# Reading a minibinder interface on human Protogenin

The target is an Ig-like domain of human Protogenin: FSELSFVKEPQDVTVTRKDPVVLDCQAHGEVPIKVTWLKNGAKMSENKRIEVLSNGSLYISEVEGRRGEQSDEGFYQCLAMNKYGAILSQKAHLA

The starting design is a 65-residue minibinder: DESIFIVRARDPDSDARRLAELLANMLREMYPGYDVWVDKIVIEIDNAGDGLNNKYIFIIIRKRQ

Modelled complex:
Amino acid sequence: FSELSFVKEPQDVTVTRKDPVVLDCQAHGEVPIKVTWLKNGAKMSENKRIEVLSNGSLYISEVEGRRGEQSDEGFYQCLAMNKYGAILSQKAHLA
Amino acid sequence: DESIFIVRARDPDSDARRLAELLANMLREMYPGYDVWVDKIVIEIDNAGDGLNNKYIFIIIRKRQ
Repeated sequence: FSELSFVKEPQDVTVTRKDPVVLDCQAHGEVPIKVTWLKNGAKMSENKRIEVLSNGSLYISEVEGRRGEQSDEGFYQCLAMNKYGAILSQKAHLA
Repeated sequence: DESIFIVRARDPDSDARRLAELLANMLREMYPGYDVWVDKIVIEIDNAGDGLNNKYIFIIIRKRQ
């Protein structure tokens, strides 16, 4: 079995509306490692502005808090998993 | 016959029951021919005053007969 660990975990960040942001996540362990992101304890919905990068970090191209759309503000967590298990990062508050 | 999927969460505020449900559902989607259930949740109190706890969720994956 493999030992999963985080090399980098996401940190709290304050970001201006419409600016880009990257939430870091890098895991080490038995490959392949799949990274999934949670927002407020729920698996995130993907869209045009939000992308999980090849290294596992979350990229949001234009931070939003719009009428008619759910705000990007919230608590984000990175979930890294391989075939033997998973680890969940600390919560990072995006404000 | 059985495999054990172990999840470690290093977040004192995380809701281990909600996390276990999310992971079990994800595993059911990945392994549709298997029974998936949460076997137990263990909370290890091991911090030096920074308030972090380790939560271990044991999920059993067994091929459906």

The site lies mostly on the target's strands. The binder's first strand pairs with the backbone of target A86 and L88, while its first helix covers a hydrophobic patch that includes target L38, L79, M81 and L88. Charged loop residues of the target, among them E3, K43 and K91, border the site.

All structures and binding effects here come from computer prediction, with no laboratory measurement behind them. Each design is built on and compared with the reference, the best design so far, and its changes carry forward only if it becomes the new reference.

## 1. L23I

Does L23I enhance affinity over the starting design? Yes, predicted affinity is greatly enhanced, and this design becomes the reference.

Binder position 23 lies in the helix and rests against target L79 with either side chain, so the contacts alone do not explain the gain. Isoleucine branches closer to the backbone than leucine and may fit this space better.

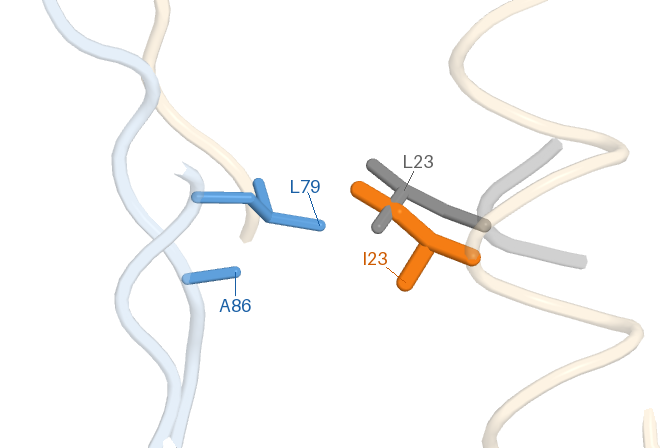
L23I beside target L79 and A86, with the old side chain in gray, the new one in orange and the target's residues in blue. In every panel, a dashed line is a polar contact in that particular model; the text follows the consensus of the predictions, so the two can differ.

## 2. I23V

What verdict would you give I23V? Neutral; predicted binding is about flat, and I23 stays.

Valine is one carbon smaller and only grazes target L79 and M81. That it keeps pace with isoleucine suggests that their shared branching matters more here than reach.

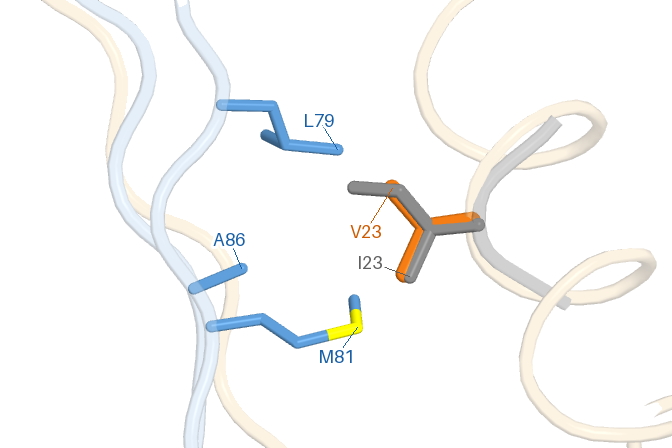
I23V with target L79, M81 and A86.

## 3. I4E/I23W

Can you say what I4E/I23W does to the interaction? It loosens the modelled interaction severely.

The binder can no longer be placed reliably on the target. In the reference, binder I4 on the first strand merely brushes target Y84, whereas I23 sits against target L79. Crowding by the bulky tryptophan is a plausible cause, though the glutamate may contribute.

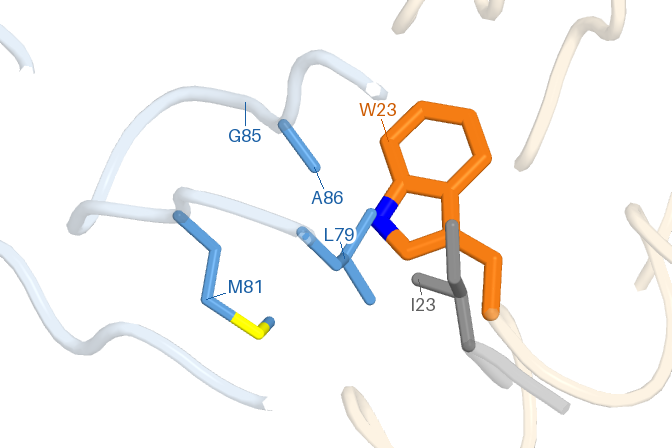
I23W laid onto the earlier design's pose, with target L79, M81, G85 and A86.

## 4. R8P/D11Y

What happens to binding with R8P/D11Y? It is predicted to fall steeply.

In the reference strand, binder R8 forms backbone hydrogen bonds with target A86 and L88, while D11 hydrogen-bonds to target Q77 and makes a salt bridge with K91. The new design has no dependable bound arrangement. Proline lacks the amide hydrogen used in strand pairing, a likely problem, but its effect cannot be separated from the tyrosine's.

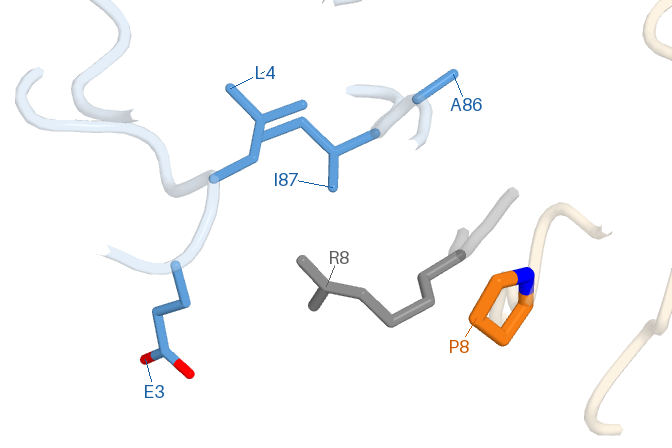
R8P with target E3, L4, A86 and I87.

## 5. L22F

Does L22F show enhanced affinity over the reference? No, computed affinity is diminished.

Binder L22, in the helix, lies against target L38. Phenylalanine keeps that contact and also reaches target K43 and L79. Touching more does not guarantee a better fit, and the rigid ring may sit less comfortably than leucine.

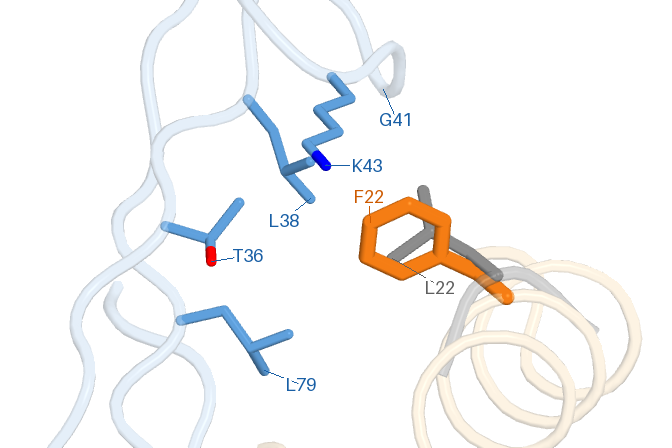
L22F with target T36, L38, G41, K43 and L79.

## 6. D11E/L19E

How would you judge D11E/L19E? Very unfavorable; predicted binding drops sharply.

No trustworthy complex emerges. Binder L19 normally covers target L88 from the helix, so glutamate there would probably bury a charge against a hydrophobic surface. Lengthening binder D11 could also disturb its bonds to target Q77 and K91.

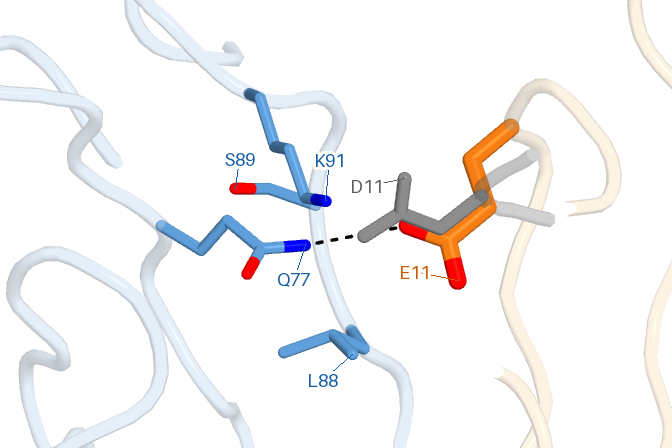
D11E with target Q77, L88, S89 and K91.

## 7. R8D

What does R8D do to the interaction? It is predicted to loosen it.

Aspartate preserves the backbone pairing with target A86 and L88, but loses arginine's contact with target I87 and its hydrogen bond to the backbone of L4. A new contact between binder L27 and target M81 does not compensate. The side chain seems too short, and its charge may also sit poorly near target E3.

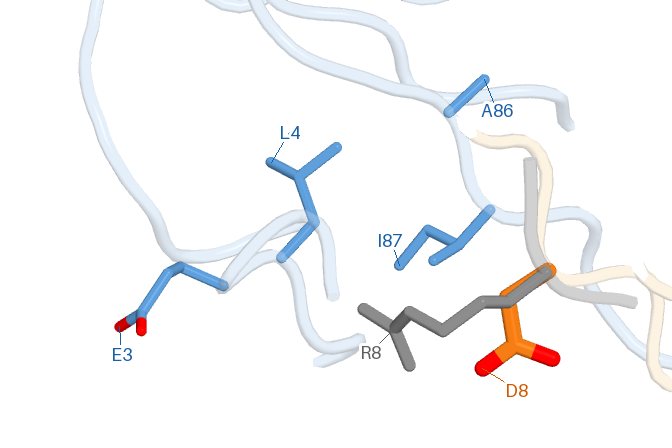
R8D with target E3, L4, A86 and I87.

## 8. F5Q/D11N

Where does binding go with F5Q/D11N? It is expected to go far down.

Binder F5, on the first strand, nestles against target M81 and the stretch from K83 to A86. Glutamine replaces that ring with a polar group, while asparagine removes the charge that pairs binder D11 with target K91. Either loss could matter, and the binder's placement becomes too uncertain to read new contacts.

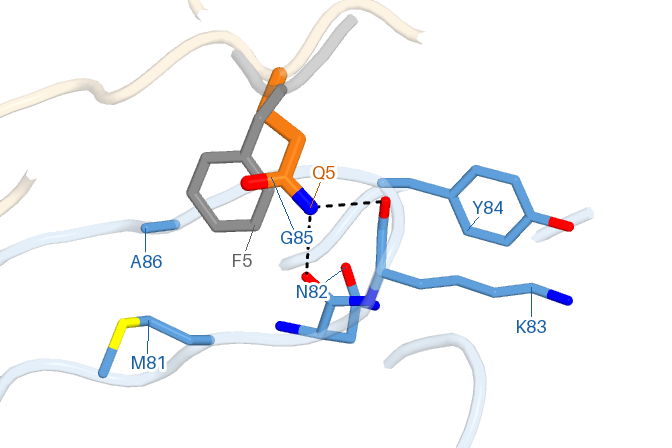
F5Q with target M81 through A86.

## 9. R8N

Is affinity enhanced by R8N? No, it is diminished in the prediction.

Like aspartate, asparagine keeps the strand pairing but gives up target I87 and the backbone of L4. Since asparagine is neutral, repulsion cannot account for both results. The loss of arginine's long, positively charged side chain is the likelier common cause.

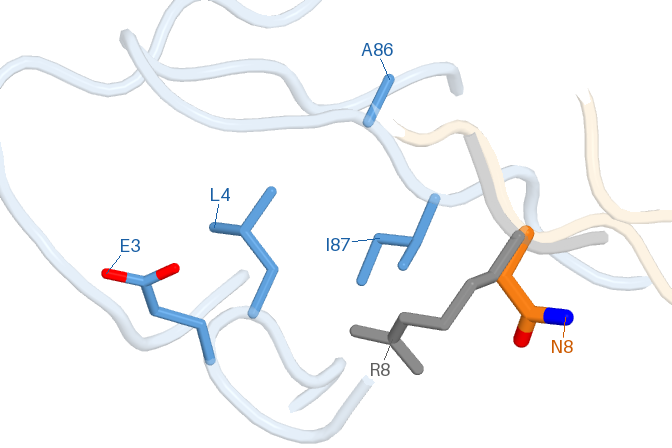
R8N with target E3, L4, A86 and I87.

## 10. I23V/M30E

What is your verdict on I23V/M30E? Neutral; computed binding is roughly level, and neither change is kept.

Valine again only skims target L79. Further along the helix, binder M30 has just a glancing contact with target M81, and glutamate trades it for an equally faint one with target K34. As I23V alone is also neutral, position 30 appears to contribute little.

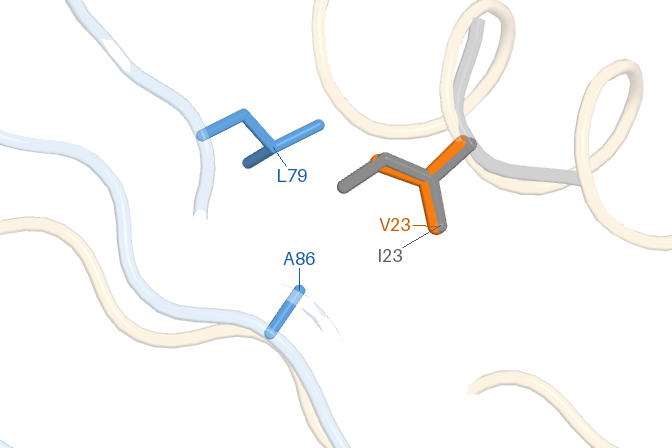
I23V with target L79 and A86.

## 11. F5T

How does F5T affect the interaction? It loosens the predicted interaction greatly.

Of the target residues that the ring touches, threonine retains only G85. Binder I6 also loses its backbone hydrogen bond with target Y84, although binder L22 picks up target K43. This change isolates position 5, suggesting that phenylalanine both covers the surface and steadies the neighboring strand pairing.

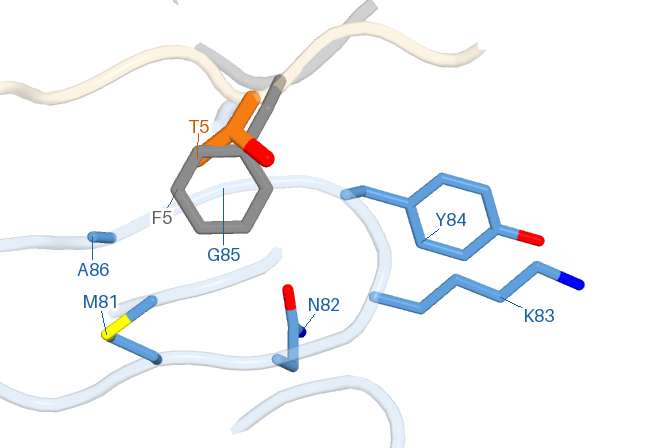
F5T with target M81 through A86.

## 12. I4T/D15E

What happens to binding with I4T/D15E? It is predicted to go up, and this design becomes the reference.

Binder position 4 brushes target Y84 before and after. In the helix, D15 has no consistent partner, but the longer E15 forms a salt bridge with target K91. That added reach is a plausible explanation, although neither change is tried alone.

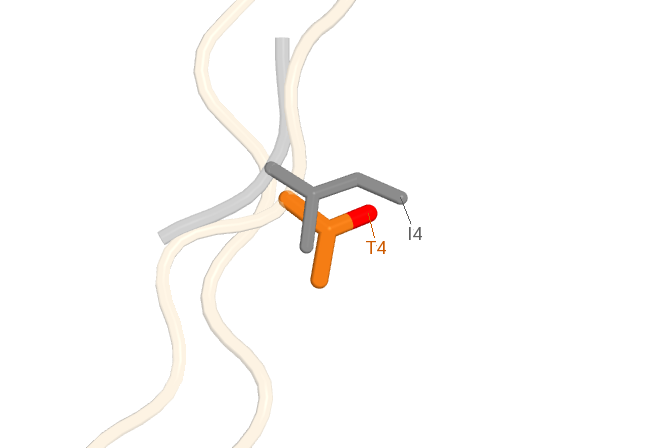
I4T, with no target residue close enough to be drawn.

## 13. D11I/W37Y

Does D11I/W37Y improve on the reference's affinity? Yes, modelled affinity is enhanced, making this the new reference.

With binder E15 engaging target K91, D11 only grazes target Q77 and L88, and isoleucine does the same. Binder position 37, on the second strand, has no lasting target contact either way. Binder R18 newly meets target G41. Shedding a charge near hydrophobic L88 may help, but the contacts do not settle which change matters.

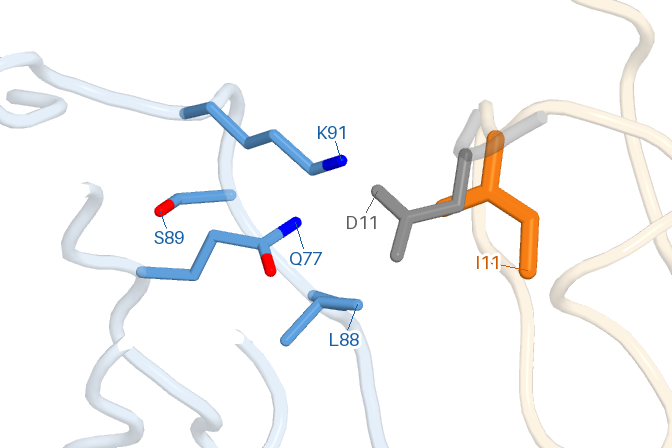
D11I with target Q77, L88, S89 and K91.

## 14. I6V/A9G

What verdict does I6V/A9G earn? Strongly unfavorable; predicted binding falls a long way.

Valine keeps the strand's backbone bonds to target Y84 and A86, but glycine lacks the methyl group that binder A9 sets against target L88. Binder L19 and L22 lose target L88 and L38 respectively, even as I11 settles onto L88 and R18 hydrogen-bonds to the backbone of target G41. A more flexible strand may shift the helix, though valine could share responsibility.

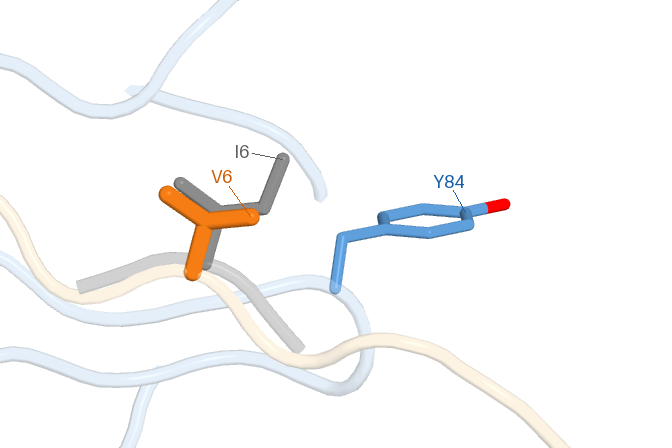
I6V with target Y84.

## 15. F5Q/I11Y

Can you say what F5Q/I11Y does to the interaction? It loosens the computed interaction drastically.

The binder finds no convincing position. Losing the F5 ring is probably costly, as F5T suggests. Tyrosine also adds bulk where binder I11 lightly touches target Q77 and L88, but its share is unknown.

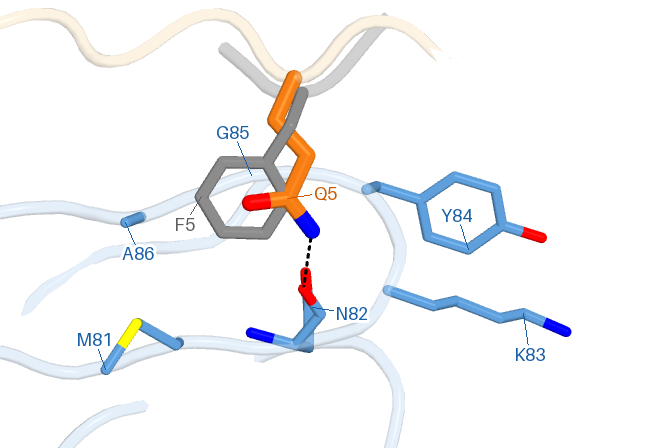
F5Q with target M81 through A86.

## 16. R18V/L22P

What becomes of binding with R18V/L22P? It is expected to drop heavily.

Binder V18 loses arginine's contact with target G41, and P22 gives up target L38, only brushing G41. Other contacts rearrange: binder M26 reaches target L38, L19 moves from target L88 to G41, and I6 loses its bond to target Y84. Proline may distort the helix, although these shifts reflect both changes.

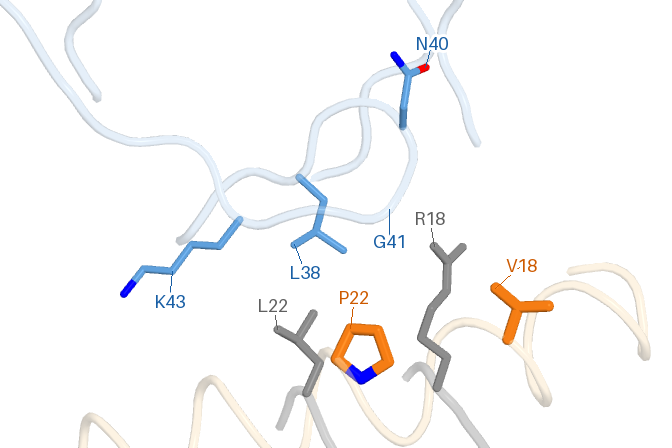
L22P and R18V with target L38, N40, G41 and K43.

## 17. E29L

Does E29L show enhanced affinity? No, predicted affinity is comparable, and the reference stands.

Binder E29, in the helix, scarcely reaches target K43, and leucine finds no regular partner. Binder R18 also leaves target G41 with little consequence, so both contacts look peripheral.

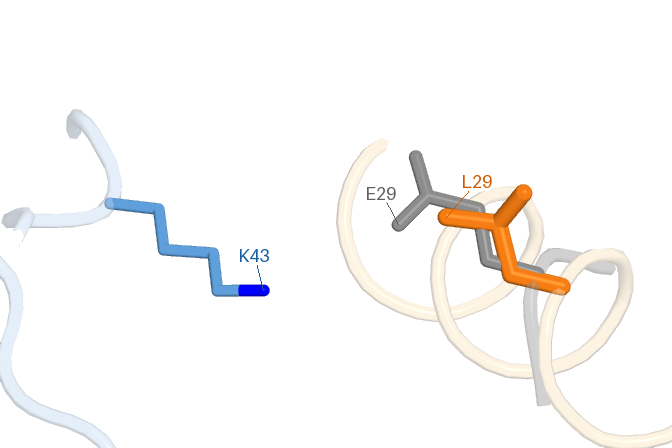
E29L with target K43.

## What this target wants from a binder

The best design overall is design 13, which carries I4T/D11I/D15E/L23I/W37Y and is predicted to bind far better than the start, with a confidently modelled interface.

Its sequence is: DESTFIVRARIPDSEARRLAELIANMLREMYPGYDVYVDKIVIEIDNAGDGLNNKYIFIIIRKRQ

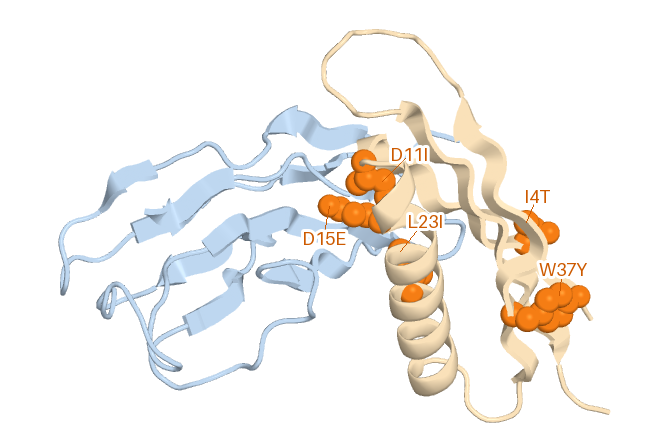
The whole final complex, with the target in pale blue, the binder in pale orange and the side chains that differ from the start as orange spheres.

The predictions favor a binder strand whose positions 6 and 8 pair with the backbone of target Y84, A86 and L88. Along it, they favor phenylalanine at 5 against target M81 and K83 to A86, and arginine at 8, which in the final design reaches target I87, the L4 backbone and, through a salt bridge, E3. Alanine at 9 against target L88 also seems worth keeping.

On the helix, they favor aliphatic side chains: L19 against target L88, L22 against L38, and isoleucine or valine at 23 near L79, with M26 covering target T36 and L79. Glutamate at 15, paired with target K91, and isoleucine at 11 each belong to a favorable pair of changes. Binder positions 29 and 30 appear tolerant.

The predictions disfavor short polar replacements at binder positions 5 and 8, and phenylalanine at 22. With less certainty, because these changes come in pairs, they also argue against proline at 8 or 22, glycine at 9, a negative charge at 19 and tryptophan at 23.